Client: The target is a DUF4377 domain-containing protein from Flavobacteriaceae, and the site mixes acidic side chains with aromatic rings, mostly on strands. How does an antibody Fv cover those rings when the neighbouring carboxylates resist giving up their water?

The target sequence is: MFSCEDILECIINKRPEIPDKNFAIGSIGYFYSDYLISEINNEPVDEAYDYFYEFYGDLAEGVDFYADHRTFTIEGTPQESGVFEFTIYLYVDPPVSYDEESEEYEDSLCSSSTSKDFSITIY

The starting design is: VH: EVQLVQSGAEVKKPGSSVKVSCKASGGNFRKDPTSWVRQAPGQGLEWMGVIVAKFGRTNYAQKFQGRVTITADESTSTAYMELSSLRSEDTAVYYCARTDDKSYSPFVLGYWGQGTLVTVSS VL: NFMLTQPHSVSESPGKTVTISCTRSSGGKIRRVIQWYQQRPGSAPTTVIYDGSKRPSGVPDRFSGSIDSSSNSASLTISGLKTEDEADYYCQSYDFSVRLYVFGGGTKLTVL

Structure prediction before any mutation:
Amino acid sequence: MFSCEDILECIINKRPEIPDKNFAIGSIGYFYSDYLISEINNEPVDEAYDYFYEFYGDLAEGVDFYADHRTFTIEGTPQESGVFEFTIYLYVDPPVSYDEESEEYEDSLCSSSTSKDFSITIY
Amino acid sequence: EVQLVQSGAEVKKPGSSVKVSCKASGGNFRKDPTSWVRQAPGQGLEWMGVIVAKFGRTNYAQKFQGRVTITADESTSTAYMELSSLRSEDTAVYYCARTDDKSYSPFVLGYWGQGTLVTVSS
Amino acid sequence: NFMLTQPHSVSESPGKTVTISCTRSSGGKIRRVIQWYQQRPGSAPTTVIYDGSKRPSGVPDRFSGSIDSSSNSASLTISGLKTEDEADYYCQSYDFSVRLYVFGGGTKLTVL
């Protein structure tokens, strides 16, 4: 059972978000490239964070993934057809901010990580 | 609440293999990662590898690559760790550990099995 | 691969406060993906701190965790020490570049 305070904290405070994405359909033998860009909800300076992705699941032979800061990219030339399911995990690390009054570093992240399920279809 | 129950202690000869089981209850066995961690007598914790049962995909620490096989059976909610070509230095307590996505990120080993002692002696 | 370094042992008297450090090797910044596990003799580890500073349900608030970017380290602080706190303590993180869980070497806490 979750509390109303936990829900409100994640609504009004900052949290990482992997966008909903319908990855493009690919075809065997044709170069495939698609991507998503994650963000920090309620955060005007998304770019100041460090972004770390983890991947569990399947991709067609010939297709791989890489990340560059906020952007997660899947690309390559698929060598097999099918529906390939996977989960992307995102961990974010806030920029260090110094609070002179408390003499401590702090942030307002509700959570540091999130995940989302996806699929890619290759004909 | 996640609970993990492991198979009983084993005594093995050098050169043989051991397969330890870890039955999970609670949580999402299919999606939540399951790790195996060992601890030799008087030593620290040593991560061996991880599986996500939904995909059957694993990742192993380099030290164990080629000797360890981690598998999962969704129908019984049971993960397995098999270590082959056993040596005396493989004598250790072997733990399974899992997260629960309601409570923890996948990078947290939030729940631990009771441990399985594997003794390798001639 | 990075390493996490802990002191081999620490000791302190009941009622006092102890801090156990966990320092990440050079070449990378310590992250909030830091967990602390308590292992009493003969028992499996249990989680006392996760995500740098959060406590699981049932863990008393005399256990606290922090990150110090300037020393590239995490710390577990236990105040109001009790004899039942005598245990081994491990920090753990995750190396995203090679997709591995990383443990510190462990710290034996003695309460005398």

Consultant: Every structure here is computer-generated, and every binding effect is predicted from those structures rather than measured. H: and L: mark the binder's heavy and light chains, and target residues have no prefix. Numbering runs sequentially along each chain.

Client: The first trial pairs H:Arg57→Glu in CDR-H2 with L:Lys29→Phe in CDR-L1. The arginine forms a salt bridge with Asp58 and hydrogen-bonds to the Gly57 backbone, while the lysine only grazes Asp50, Asp93 and Val96. Keep or toss, binding-wise?

Consultant: Toss; predicted binding worsens. H:Glu57 retains the backbone bond and rests on Tyr56 but loses the salt bridge, and L:Phe29 finds no lasting partner. Removing positive charge near aspartates probably hurts, though neither edit can be blamed separately.

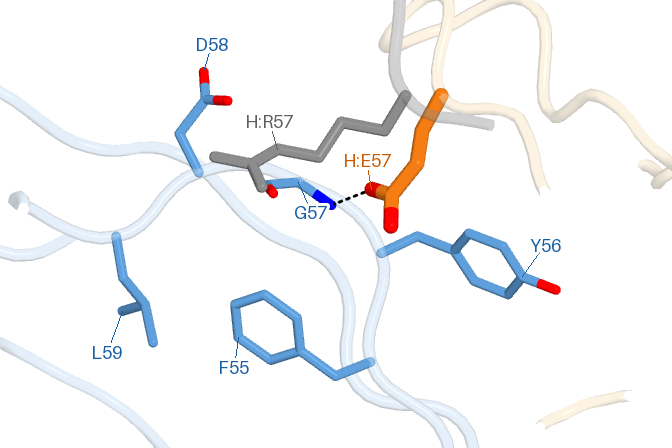
H:Arg57→Glu near Tyr56, Gly57 and Asp58, with the old side chain gray, the new one orange and target residues blue. Each close-up shows one of several predicted models, with close polar atoms joined by dashes; some don't hold up in repeat predictions, and the text doesn't count them.

Client: H:Phe107→Asn replaces a CDR-H3 ring that lies against Glu54. Is this a stronger binder than the running best, or a weaker one?

Consultant: A weaker one, as modelled. The asparagine merely brushes Tyr89, and the binder shifts position. This side chain may be too short to reach Glu54.

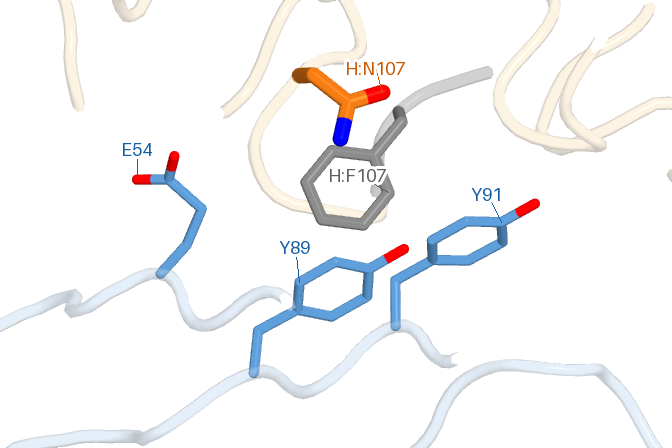
H:Phe107→Asn with Glu54, Tyr89 and Tyr91.

Client: In CDR-L3, L:Tyr94 hydrogen-bonds to Glu54. Verdict on L:Tyr94→Met?

Consultant: Highly detrimental, by prediction. No reliable bound arrangement emerges, so the new contacts are unknown. Methionine lacks both the ring and the hydroxyl, and either loss could matter.

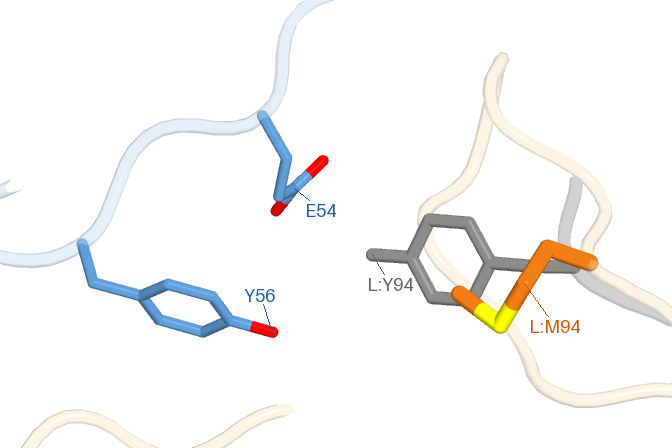
L:Tyr94→Met with Glu54 and Tyr56.

Client: H:Arg57→Leu comes with H:Phe107→Arg. The old arginine engages Gly57 and Asp58, and the old phenylalanine touches Glu54. Does the pair reduce affinity for the target?

Consultant: No, predicted affinity seems about steady, and the starting design remains the running best. H:Leu57 gives up the old contacts to lean on Tyr56. H:Arg107 gains a salt bridge to Glu54, while L:Arg99 loses its own, along with its bond to the Phe55 backbone. Gains and losses may cancel.

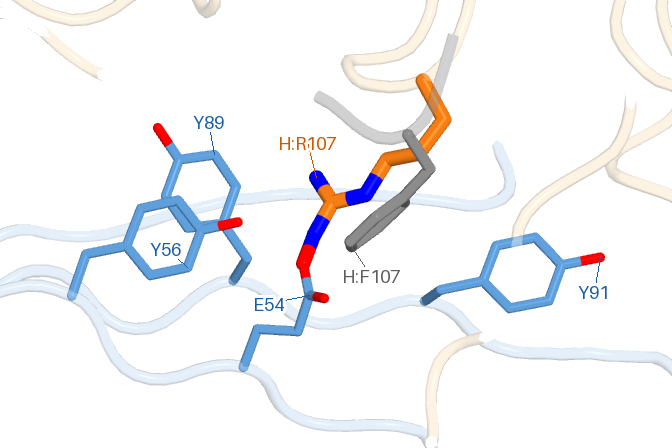
H:Phe107→Arg with Glu54, Tyr56, Tyr89 and Tyr91.

Client: Next come H:Phe55→Tyr in CDR-H2 and H:Ser103→Leu in CDR-H3. The ring sits against Tyr56, Gly57, Glu85 and Phe86, and the serine has no persistent target contact. Which way does affinity shift?

Consultant: Upward; affinity is predicted to rise, and both edits enter the running best. H:Tyr55 preserves the packing and adds hydrogen bonds to the backbone and side chain of Thr87. Elsewhere, the L:Arg32 backbone gains a bond to Asp93. H:Leu103 makes no regular contact, so the new hydroxyl is a plausible explanation, but no trial separates the edits.

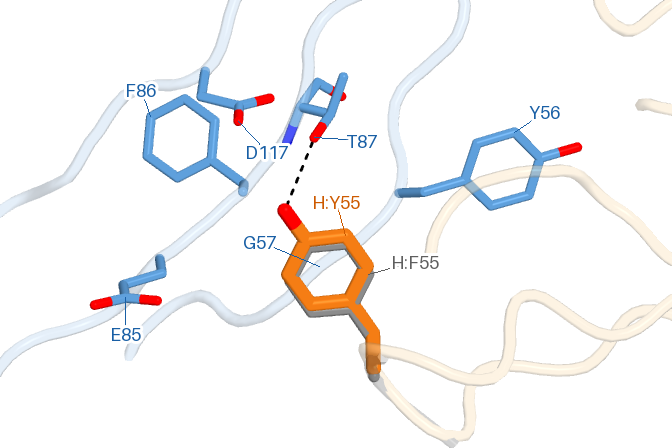
H:Phe55→Tyr with Tyr56, Gly57, Glu85, Phe86 and Thr87.

Client: In CDR-L1, L:Val33 rests against Tyr91 and hydrogen-bonds to it through its own backbone. L:Val33→Arg: keep or toss?

Consultant: Toss; computed binding worsens sharply. The arginine forms salt bridges with Asp93 and Asp107 and touches Pro94 and Ser112, but it abandons Tyr91. The binder shifts, and L:Arg31 loses Asp50. The new charge pairs apparently cannot repay the loss of a close fit.

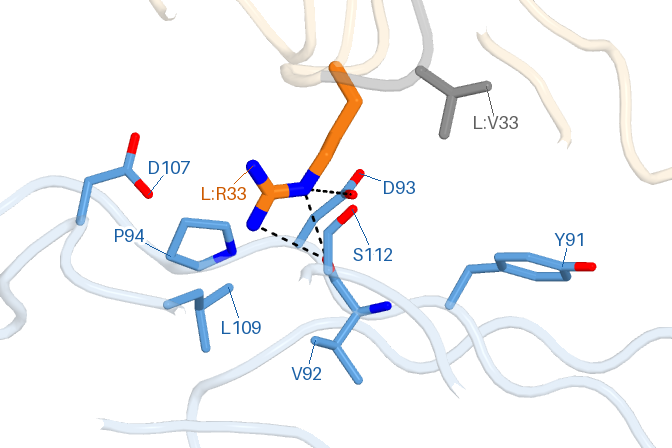
L:Val33→Arg with Tyr91, Asp93, Pro94, Asp107 and Ser112.

Client: Now take H:Tyr55→Trp with L:Ile30→Arg in CDR-L1. The tyrosine bonds to Thr87 and touches Tyr56, Gly57, Glu85 and Phe86, while the isoleucine just skims Asp93. Stronger or weaker than the running best?

Consultant: Much weaker, in the prediction. H:Trp55 contacts Tyr56, Gly57 and Asp58 but loses Glu85, Phe86 and Thr87. L:Arg30 reaches Phe52 and Tyr91, and its backbone bonds to Asp93, yet its neighbours lose packing as the binder moves. Either larger side chain could be disturbing the fit.

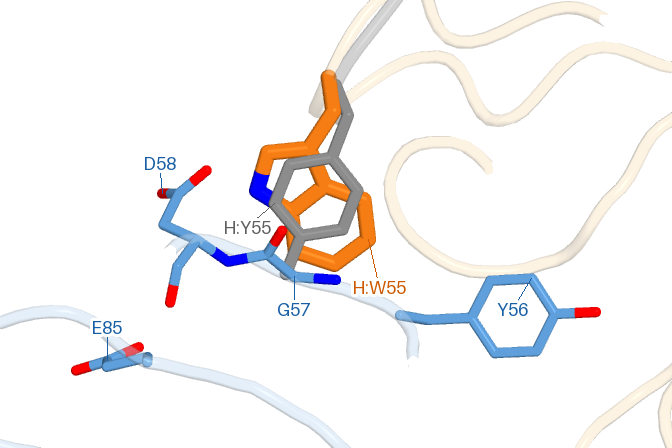
H:Tyr55→Trp with Tyr56, Gly57, Asp58 and Glu85, the old binder superimposed on the new pose.

Client: L:Phe96 in CDR-L3 nestles against Phe52 and Tyr91. Verdict on L:Phe96→Arg?

Consultant: Predicted to be severely detrimental. The binder's placement is too uncertain to describe contacts. Even on an acidic target, this aromatic patch probably suits a nonpolar ring better than a positive charge.

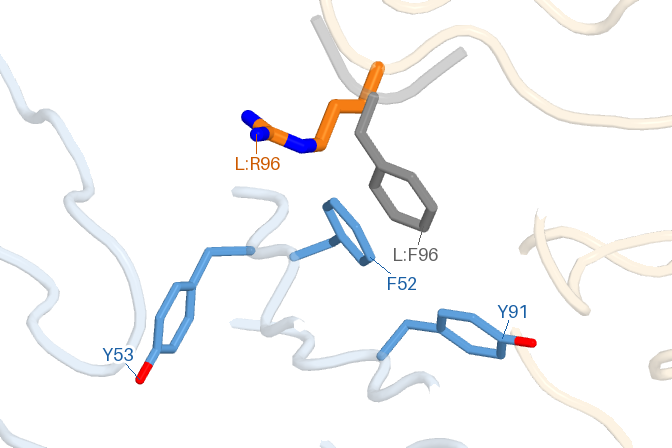
L:Phe96→Arg with Phe52, Tyr53 and Tyr91.

Client: In the same loop, L:Arg99 lies along Glu54, pairs with its charge and hydrogen-bonds to the Phe55 backbone. Does L:Arg99→Trp reduce affinity?

Consultant: Yes, modelled affinity decreases greatly. Tryptophan touches Glu54 and Phe65 but makes neither polar interaction, and H:Arg57 loses its hold on Gly57. Covering a carboxylate without balancing its charge is likely costly.

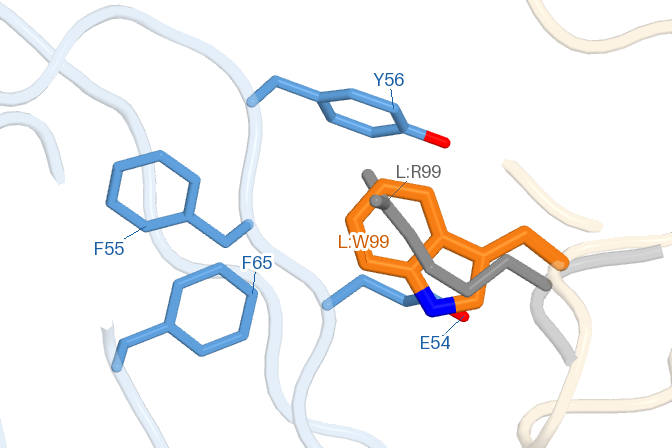
L:Arg99→Trp with Glu54, Phe55, Tyr56 and Phe65.

Client: L:Tyr94→Phe removes the hydroxyl that bonds to Glu54. Predict the direction in which affinity shifts.

Consultant: Downward; affinity is expected to drop. The ring rests against Glu54 but cannot donate a hydrogen bond, which suggests that the hydroxyl matters. The setback is smaller than with methionine, so the ring probably contributes too.

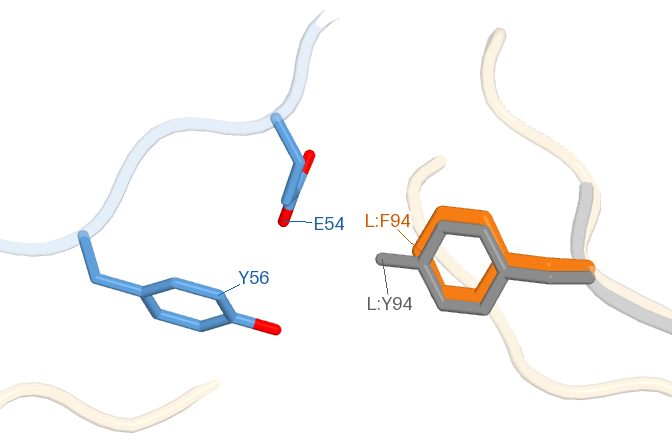
L:Tyr94→Phe with Glu54 and Tyr56.

Client: H:Pro33 in CDR-H1 has no consistent contact with the target. H:Pro33→Phe: keep or toss?

Consultant: Keep; predicted binding improves greatly, and the edit joins the running best. The new ring meets Tyr56 and Tyr89. Nearby, H:Tyr55 adds a bond to the Phe86 backbone, and H:Arg57 settles against Tyr56. Phenylalanine seems to fill unused space beside the target's rings while reinforcing neighbouring contacts.

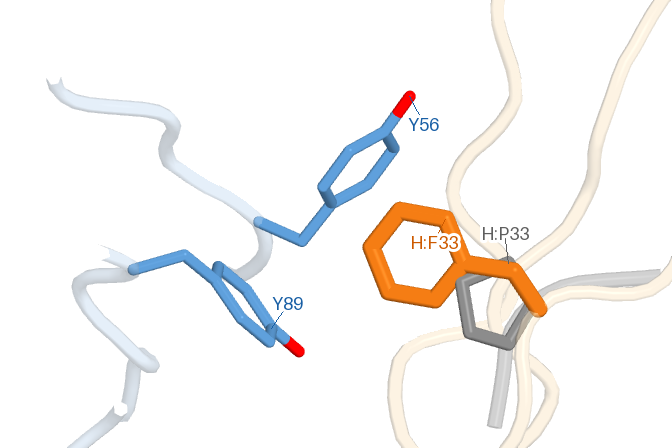
H:Pro33→Phe with Tyr56 and Tyr89.

Client: L:Phe96→Val puts a smaller nonpolar group in place of the ring that touches Phe52 and Tyr91. A stronger binder or a weaker one?

Consultant: A far weaker one, as computed. Valine keeps Phe52 but loses Tyr91. L:Arg32 also trades its backbone bond to Asp93 for a salt bridge with Asp107. Together with the arginine result, this suggests that the position needs a broad, flat, nonpolar surface.

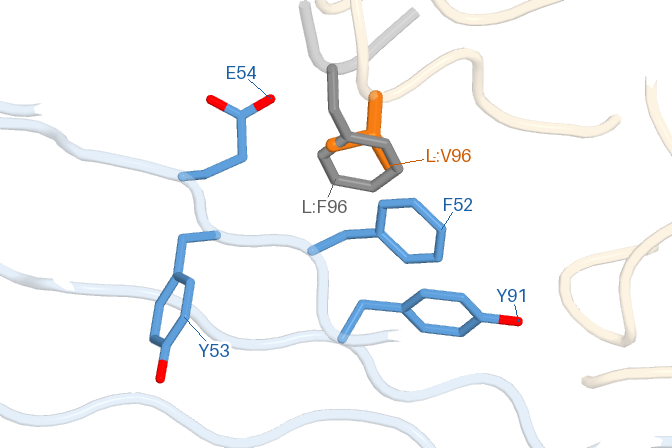
L:Phe96→Val with Phe52, Tyr53, Glu54 and Tyr91.

Client: L:Arg99→Lys changes the positive group that engages Glu54 and the Phe55 backbone. Verdict?

Consultant: Detrimental in the prediction, though less so than tryptophan. Lysine keeps the packing and salt bridge at Glu54 but misses the backbone bond. Charge appears to do part of the job, while arginine's branched guanidinium can serve both partners at once.

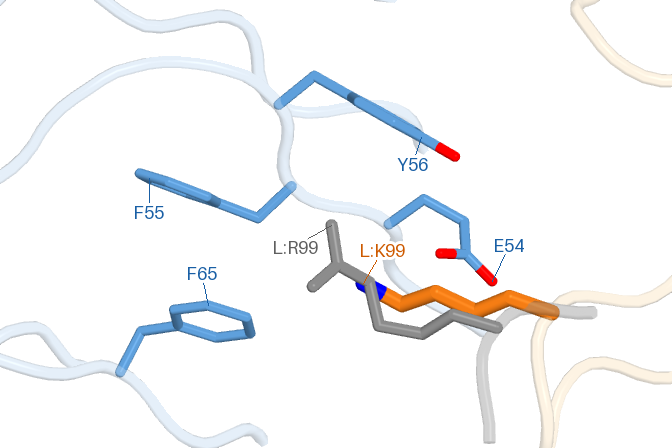
L:Arg99→Lys with Glu54, Phe55, Tyr56 and Phe65.

Client: L:Tyr94→Asp replaces the tyrosine that hydrogen-bonds to Glu54. Does it reduce affinity?

Consultant: Yes, predicted affinity falls steeply. Aspartate puts a negative charge close to Glu54, H:Phe107 loses contact with that glutamate, and L:Arg99 loses its bond to Phe55. Repulsion probably compounds the loss of ring and hydroxyl.

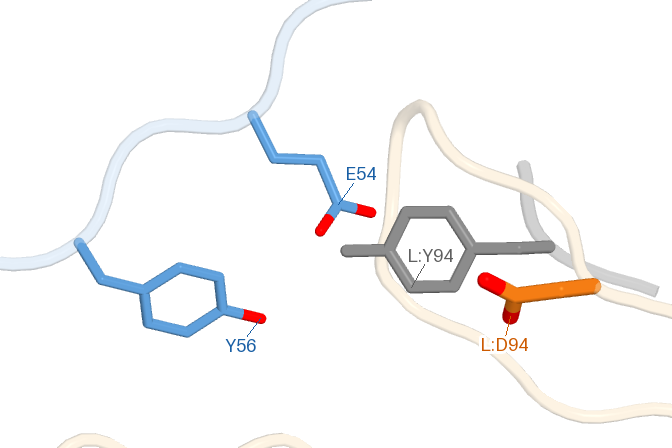
L:Tyr94→Asp with Glu54 and Tyr56.

Client: Which design comes out best overall?

Consultant: The one carrying H:Pro33→Phe, H:Phe55→Tyr and H:Ser103→Leu. It is predicted to bind far better than the start, and its interface is modelled with confidence.

Its sequence is: VH: EVQLVQSGAEVKKPGSSVKVSCKASGGNFRKDFTSWVRQAPGQGLEWMGVIVAKYGRTNYAQKFQGRVTITADESTSTAYMELSSLRSEDTAVYYCARTDDKLYSPFVLGYWGQGTLVTVSS VL: NFMLTQPHSVSESPGKTVTISCTRSSGGKIRRVIQWYQQRPGSAPTTVIYDGSKRPSGVPDRFSGSIDSSSNSASLTISGLKTEDEADYYCQSYDFSVRLYVFGGGTKLTVL

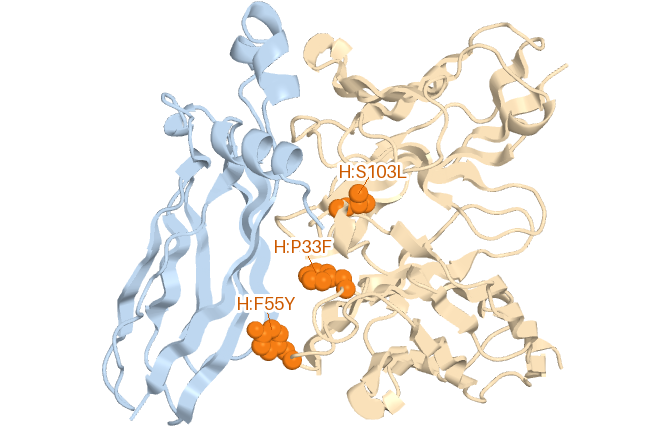
The whole final complex, with the target pale blue, the binder pale orange and the side chains that differ from the start as orange spheres.

Client: So what does this target want from a binder?

Consultant: The predictions favor rings against its rings: H:Phe33 on Tyr56 and Tyr89, and L:Phe96 on Phe52 and Tyr91, with compact L:Val33 also against Tyr91. They favor tyrosine where its hydroxyl has a partner, as with L:Tyr94 at Glu54 and probably H:Tyr55 at Phe86 and Thr87. Glu54 is further served by L:Arg99, which also reaches the Phe55 backbone, and by a large side chain such as H:Phe107.

Around these, positive residues meet the acids in the model. H:Lys31 and H:Lys54 pair with Asp117, H:Arg57 with Asp58, L:Lys29 with Asp50, and L:Arg31 with Asp50 and Asp93.

The predictions argue against placing acids beside the target's acids, shrinking the contacting rings or swapping a polar partner for tryptophan's bulk. They also disfavor adding arginine where it displaces packing on Tyr91, even when new salt bridges form.